# Designing a minibinder against a tRNA(Ile)-lysidine/2-thiocytidine synthase domain protein

The target is the tRNA(Ile)-lysidine/2-thiocytidine synthase N-terminal domain-containing protein of a candidate division WOR-3 bacterium.

Target sequence: MFEIAHENGFKKIAFGHTRDDAVVTFIMNIFYHGEVSTLKPIQDFFDGEIIMLRPMYYVREAEIENFLRREGIEYTENPCPYKNQTRRFRIKEMIESFPDGMNNVYKAMFNIKKEYLP

Starting binder: MTIAEKFKKVLLEEADEVKFINSLGEIYILPATKENLSDPKKLEKIFKAALKIFFSNKPVDVEKLLN

The two are predicted to dock like this:
Amino acid sequence: MFEIAHENGFKKIAFGHTRDDAVVTFIMNIFYHGEVSTLKPIQDFFDGEIIMLRPMYYVREAEIENFLRREGIEYTENPCPYKNQTRRFRIKEMIESFPDGMNNVYKAMFNIKKEYLP
Amino acid sequence: MTIAEKFKKVLLEEADEVKFINSLGEIYILPATKENLSDPKKLEKIFKAALKIFFSNKPVDVEKLLN
């Protein structure tokens, strides 16, 4: 996707990643890379040659589903080839197994207590 | 903030010609200019079109949706 956009001269590209996607990515980066990082709502690549936008970044999946249902728009889950057996899916299930887990991880992304870190 | 306003917030920081890409790699152009996003009726149409691009598994006729 990103490389295809760069090769075709696209400068500003919007993807459909949601707030939930950012939360799952945050935890995945901790577990699999030992890194505190996640998706950004706007990301600059190649010194501004490409700007990636995530217009749904602040929107929860549930909010999108409710809106689509109310508007009579057929909703289809993302046709990702890793949808049912991916690391992402298992991480999402783990987060959701905690009370208010998705919301608490989201809040943590913006609430780092540096004085309690090495 | 409504979900359409959250959508608008991100686009206005870089409002210009924007290509919307779904998970299948299909590319759509929406007229997400500052002028259009500031009009509540156009914002609603652009937002609904973006939702169909991102979350429906069907071809999207942008011109029809924006009329």

All structures and binding changes here are computational predictions, not measurements.

## 1. N57G

Binder loop residue N57 rests against target T76. What does N57G do to the starting binder?

Computed binding holds steady. Glycine only grazes T76, and binder K58 loses its salt bridge to target E74, so both contacts seem dispensable. The starting binder remains the template, the best design so far, on which replacements are made.

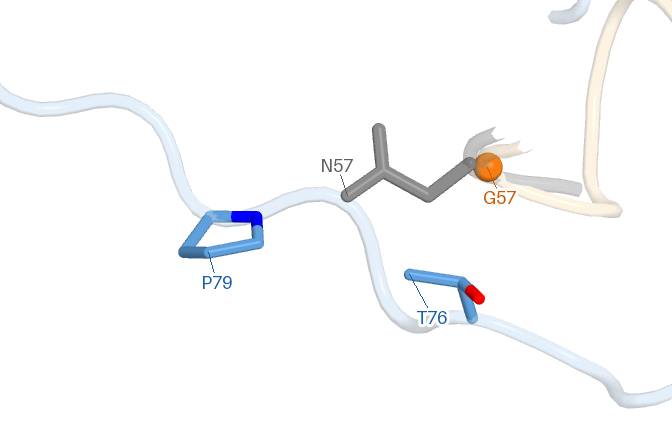
N57G, with the old side chain gray, the new residue orange, and target T76 and P79 blue. In every panel, a dashed line is a polar contact in that particular model; the description keeps to bonds found in a majority of the models.

## 2. F54H

F54, in the binder's third helix, contacts target A14, F15, G16 and M56. How does F54H fare?

The predicted effect is negative. Histidine keeps only G16, and its smaller, polar ring probably suits this hydrophobic patch poorly. The template keeps F54.

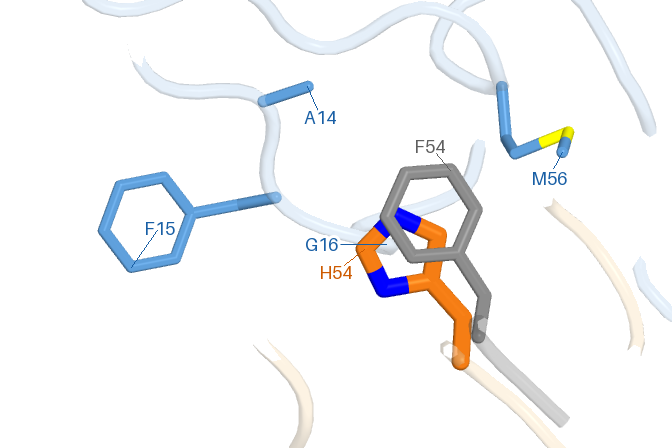
F54H beside target A14, F15, G16 and M56.

## 3. V10I/F54S

V10, in the binder's first helix, touches target P41, I42, P55 and Y58, while F54 covers the patch just described. What follows from V10I/F54S?

Computed binding goes down, and neither replacement is kept. Isoleucine trades target P41 for R54, while serine scarcely reaches G16 and M56. Given design 2, the missing ring is the likelier cause, though neither change is isolated.

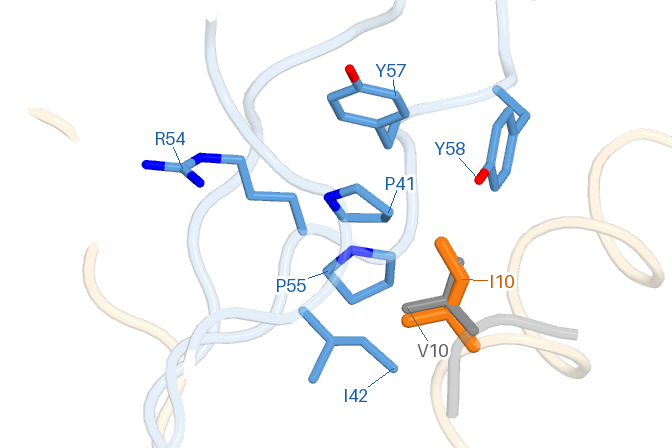
V10I among target P41, I42, R54, P55 and Y58.

## 4. V18K

V18, on the binder's first strand, lies against target K12, A14 and L53. What happens with V18K?

The predicted effect is neutral, so the template stands. Lysine retains only L53, and binder E14 loses its backbone hydrogen bond to target K12. Lysine's hydrocarbon stem may partly stand in for valine.

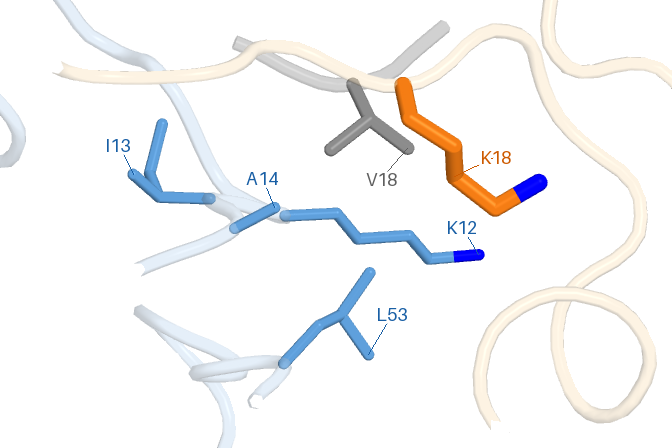
V18K near target K12, I13, A14 and L53.

## 5. L11F/F47Y/K52G

Binder L11 touches target P55, binder F47 meets target M56 and F67, and binder K52 meets target I73. How does L11F/F47Y/K52G compare?

Computed binding stays level, and nothing carries forward. Phenylalanine adds target L53, tyrosine loses M56, and glycine has no steady contact. Binder E14 also loses its salt bridge to target K12. Gains and losses may cancel.

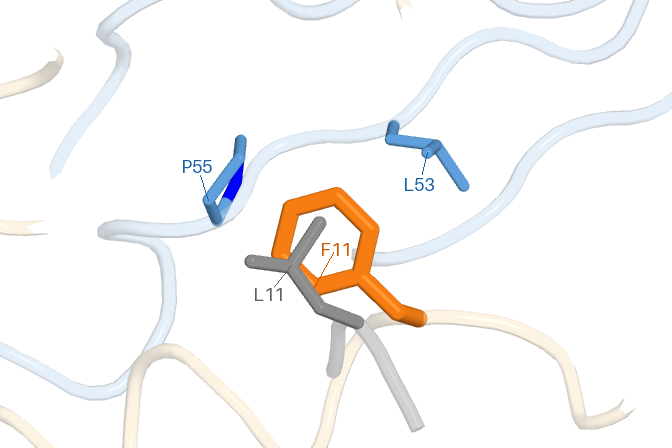
L11F beside target L53 and P55.

## 6. K19R/L24V

Binder K19 touches target F10 and forms backbone hydrogen bonds with K12 and A14. Binder L24 brushes target M1 and P79. What does K19R/L24V do?

The predicted effect is negligible, leaving the template unchanged. Arginine keeps lysine's contacts, plausibly because strand pairing uses the backbone, and valine stays peripheral.

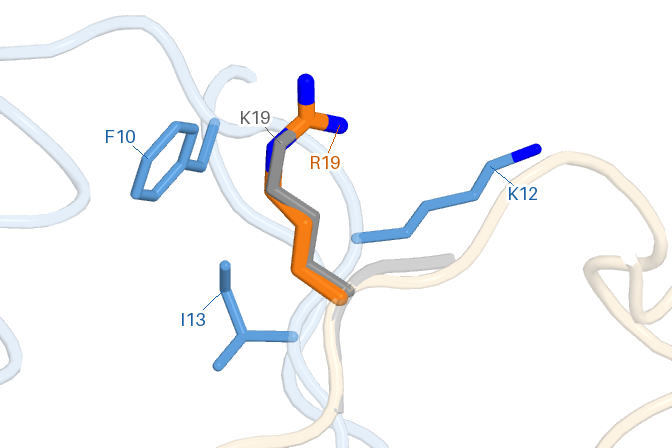
K19R with target F10, K12 and I13.

## 7. F7Y/V18I/K19V

Binder F7 sits on target P55 and M56, while binder V18 and K19 line the target strand at K12 and A14. What comes of F7Y/V18I/K19V?

Computed binding goes down, and the design is dropped. Positions 7 and 19 keep their partners, but isoleucine loses target A14, and binder D16 loses its salt bridge to target K12. That bridge, or a tyrosine hydroxyl in nonpolar surroundings, could be responsible.

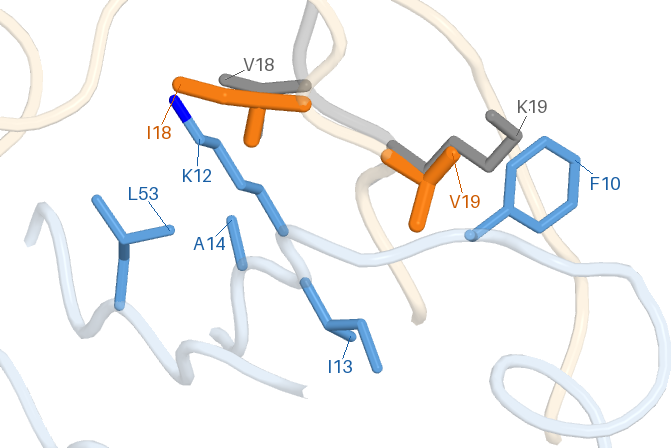
K19V and V18I near target F10, K12, A14 and L53.

## 8. F47L

F47, in the binder's third helix, contacts target M56 and F67. What does F47L do alone?

The predicted effect is positive, and this becomes the template. Leucine touches only F67, but binder L51 now reaches target I64, and binder K6 hydrogen-bonds to the backbone of target Y58. A smaller side chain may let the helices settle better.

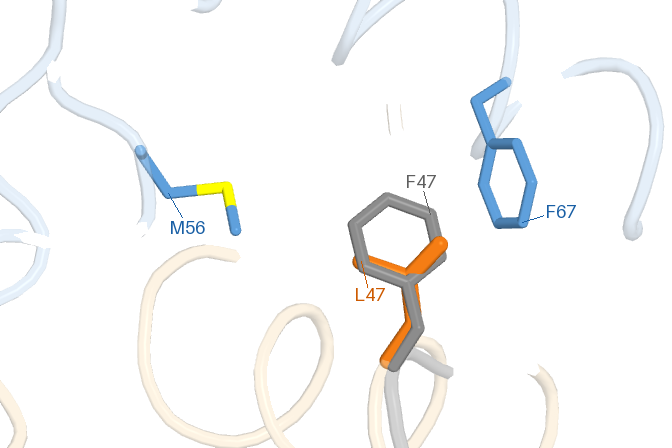
F47L beside target M56 and F67.

## 9. G25L

G25, on the binder's second strand, has no steady target contact. How does G25L fare?

Computed binding goes down sharply, and the binder can no longer be placed reliably. Contacts do not explain this; perhaps the fold needs glycine's small size or unusual backbone angles. G25 stays.

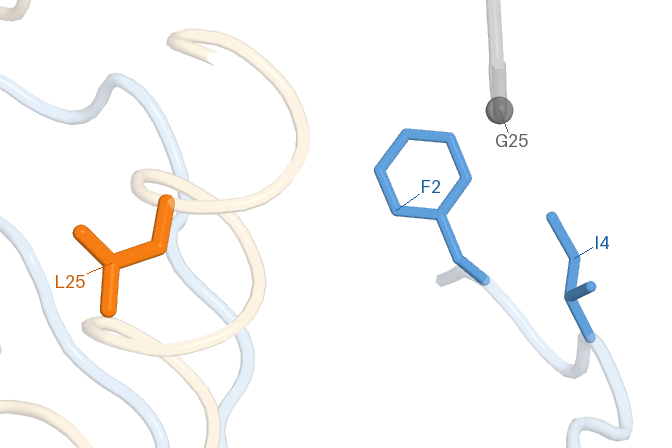
G25L overlaid on the template's pose, with target F2 and I4.

## 10. V10A

Binder V10 now touches target I42, P55 and Y58. What is the effect of V10A?

The predicted effect is negative, so valine stays. Both alanine and binder E13 lose target I42, suggesting that a methyl group fills this site too poorly.

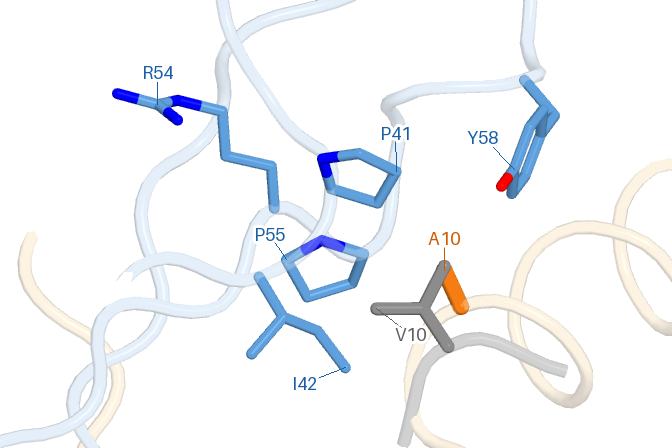
V10A among target P41, I42, R54, P55 and Y58.

## 11. E13P/L24K

In the binder's loops, E13 leans on target I42 and L24 grazes target P79. What follows from E13P/L24K?

Computed binding goes up, and both replacements join the template. Proline keeps I42, while lysine makes no steady contact. Binder I21 regains target F15, and binder V10 trades target I42 for R54. Proline may stiffen the loop before the first strand, but its share cannot be separated from lysine's.

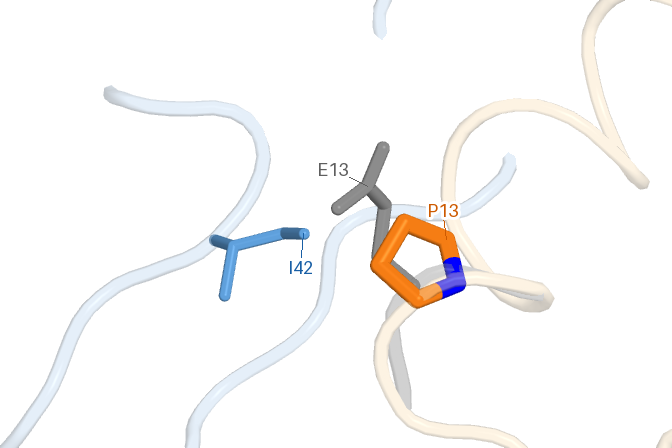
E13P beside target I42.

## 12. K19D/K52L/S56H

Binder K19 pairs with the target strand and touches its F10. Binder K52 rests on target I73, and binder S56 skims target I73 and E74. How does K19D/K52L/S56H compare?

The predicted effect is positive, and all three enter the template. Aspartate keeps the backbone bonds and exchanges target F10 for I13, while leucine and histidine both contact I73. Better cover for I73 may help, as may negative charge near target K12; neither is tested alone.

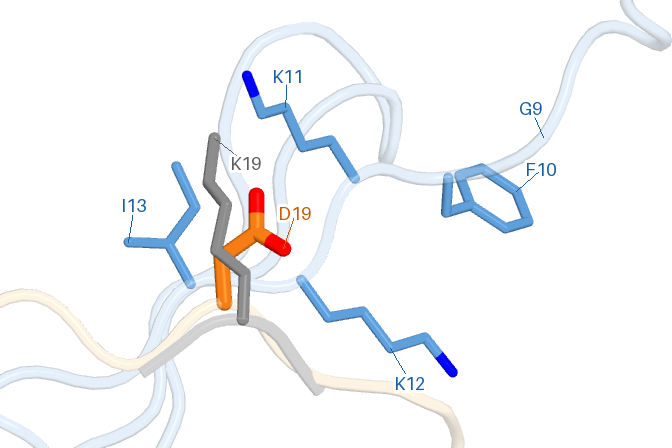
K19D near target F10, K11, K12 and I13.

## 13. D19V/F20L/L47F

Binder D19 touches target I13, binder F20 meets target A14 and P55, and binder L47 meets target F67. What does D19V/F20L/L47F do?

Computed binding goes down, so the template stands. Valine swaps target I13 for F10, leucine loses P55, and phenylalanine regains M56. Binder D16 also loses its salt bridge. Reversing design 8 probably contributes, though the strand replacements may too.

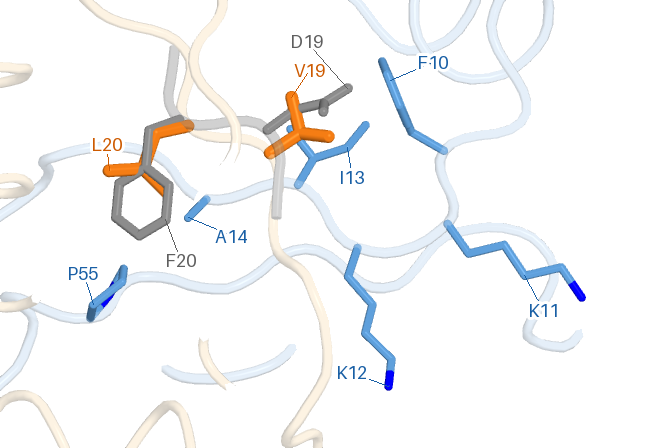
D19V and F20L with target F10, K12, I13, A14 and P55.

## 14. E14L

Binder loop residue E14 touches target I51 and L53, and holds target K12 through a salt bridge and a backbone hydrogen bond. What happens with E14L?

The predicted effect is strongly negative, and E14 stays. Leucine contacts target I42, I51 and L53 but releases K12 entirely. Designs 4 and 5 each tolerate losing one of those bonds, so the cost may lie in losing both.

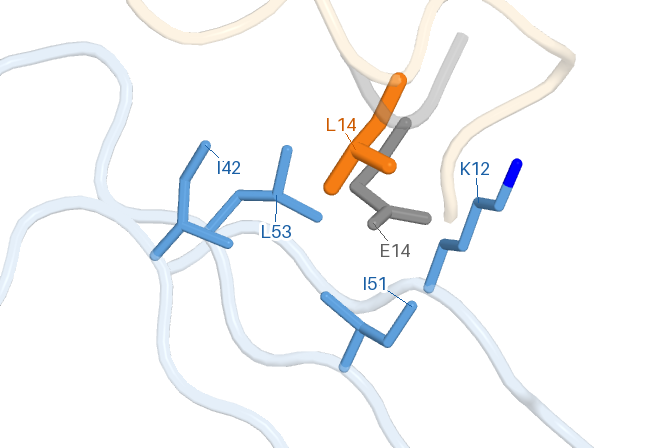
E14L among target K12, I42, I51 and L53.

## 15. P13Q/F20L

Binder P13 lies on target I42, and binder F20 on target A14 and P55. How does P13Q/F20L fare?

Computed binding goes down steeply, and neither is kept. Glutamine retains I42, while leucine again loses P55. A looser loop and thinner packing could both contribute.

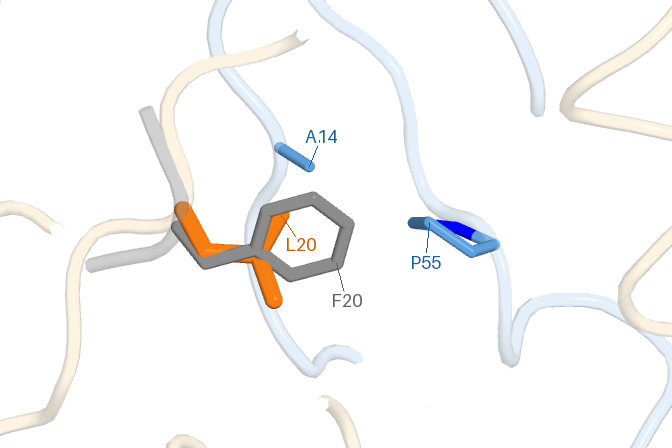
F20L beside target A14 and P55.

## 16. V18S/F54M

Binder V18 contacts target K12, I13, A14 and L53, while binder F54 covers target A14, F15, G16 and M56. What comes of V18S/F54M?

The predicted effect is large and negative, so the template is retained. Serine hardly reaches the target, methionine keeps only G16 and M56, and binder E14 loses its salt bridge. Stripping hydrophobic cover from the target strand at two places is the likely cause.

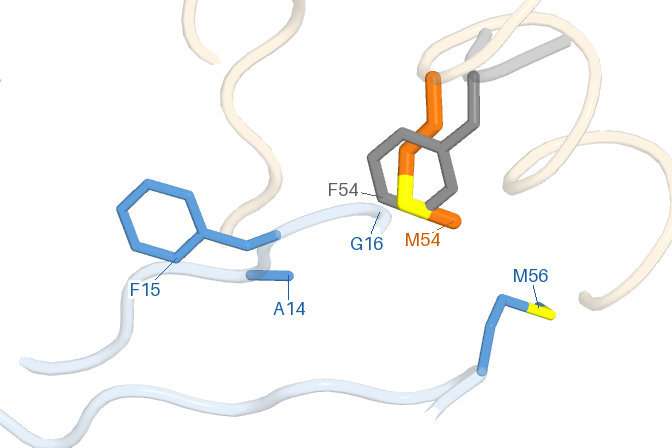
F54M with target A14, F15, G16 and M56.

## 17. L51F

L51, in the binder's third helix, nestles against target M56, I64 and F67. What does L51F do?

Computed binding is essentially unchanged, and leucine stays. The ring adds target L68, but binder I3 loses target F67 and binder F55 loses target G16, possibly offsetting the gain.

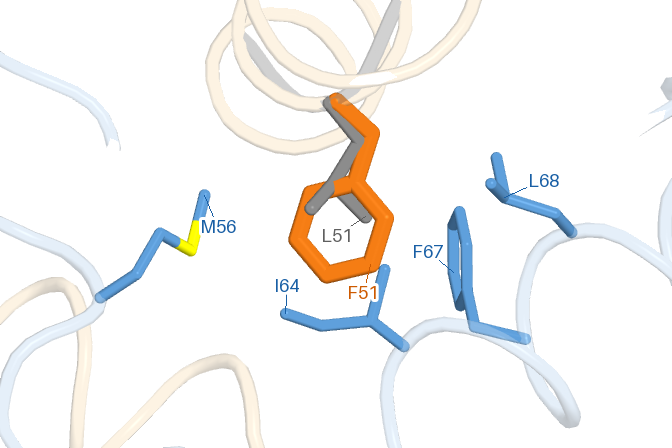
L51F among target M56, I64, F67 and L68.

## 18. F7S/D16N/L51F

Binder F7 covers target P55 and M56, binder D16 forms a salt bridge with target K12, and binder L51 meets target M56, I64 and F67. How does F7S/D16N/L51F compare?

The predicted effect is negative, and the design is dropped. Serine exchanges packing for a hydrogen bond to P55's backbone, asparagine touches K12 without the bridge, and phenylalanine again adds target L68. Since L51F alone is neutral, F7S, D16N or both probably bear the cost.

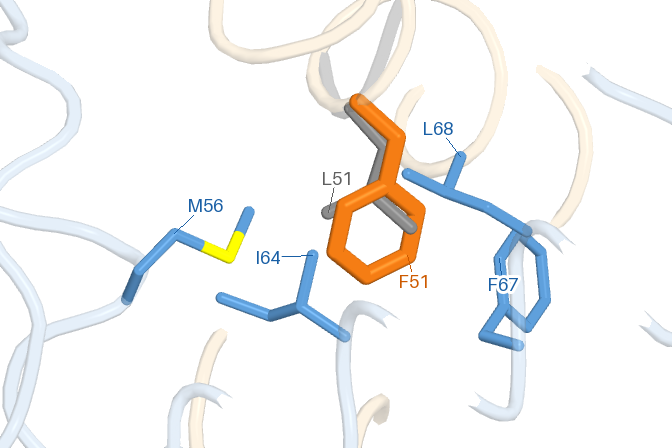
L51F beside target M56, I64, F67 and L68.

## What this target wants

The best overall is design 12, which carries E13P/K19D/L24K/F47L/K52L/S56H. Its computed binding is far above the starting binder's, and its interface is predicted with confidence.

Final binder: MTIAEKFKKVLLPEADEVDFINSKGEIYILPATKENLSDPKKLEKILKAALLIFFHNKPVDVEKLLN

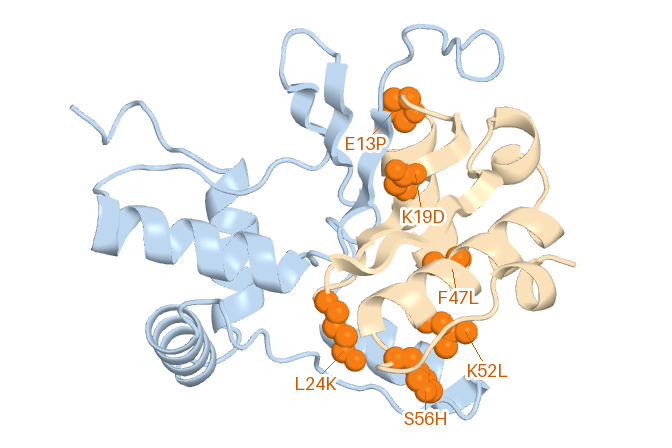
The final complex, with the target pale blue, the binder pale orange, and side chains changed from the start as orange spheres.

The predictions favor a binder strand whose positions 19 and 21 pair with the target's backbone at K12 and A14, with acidic binder residues at 14 and probably 16 engaging target K12. They also favor hydrophobic cover from the binder: phenylalanine at 54 over target A14 to G16, valine at 10 against target P55 and Y58, and, less certainly, phenylalanines at 7 and 20 around target P55.

Against the target helix bearing F67, leucine is preferred to phenylalanine at binder position 47, while 51 accepts either. Binder P13 with K24, and D19 with L52 and H56, are favored as groups.

The predictions argue against leucine at binder positions 14 and 25, alanine at 10, and smaller or polar side chains at 54.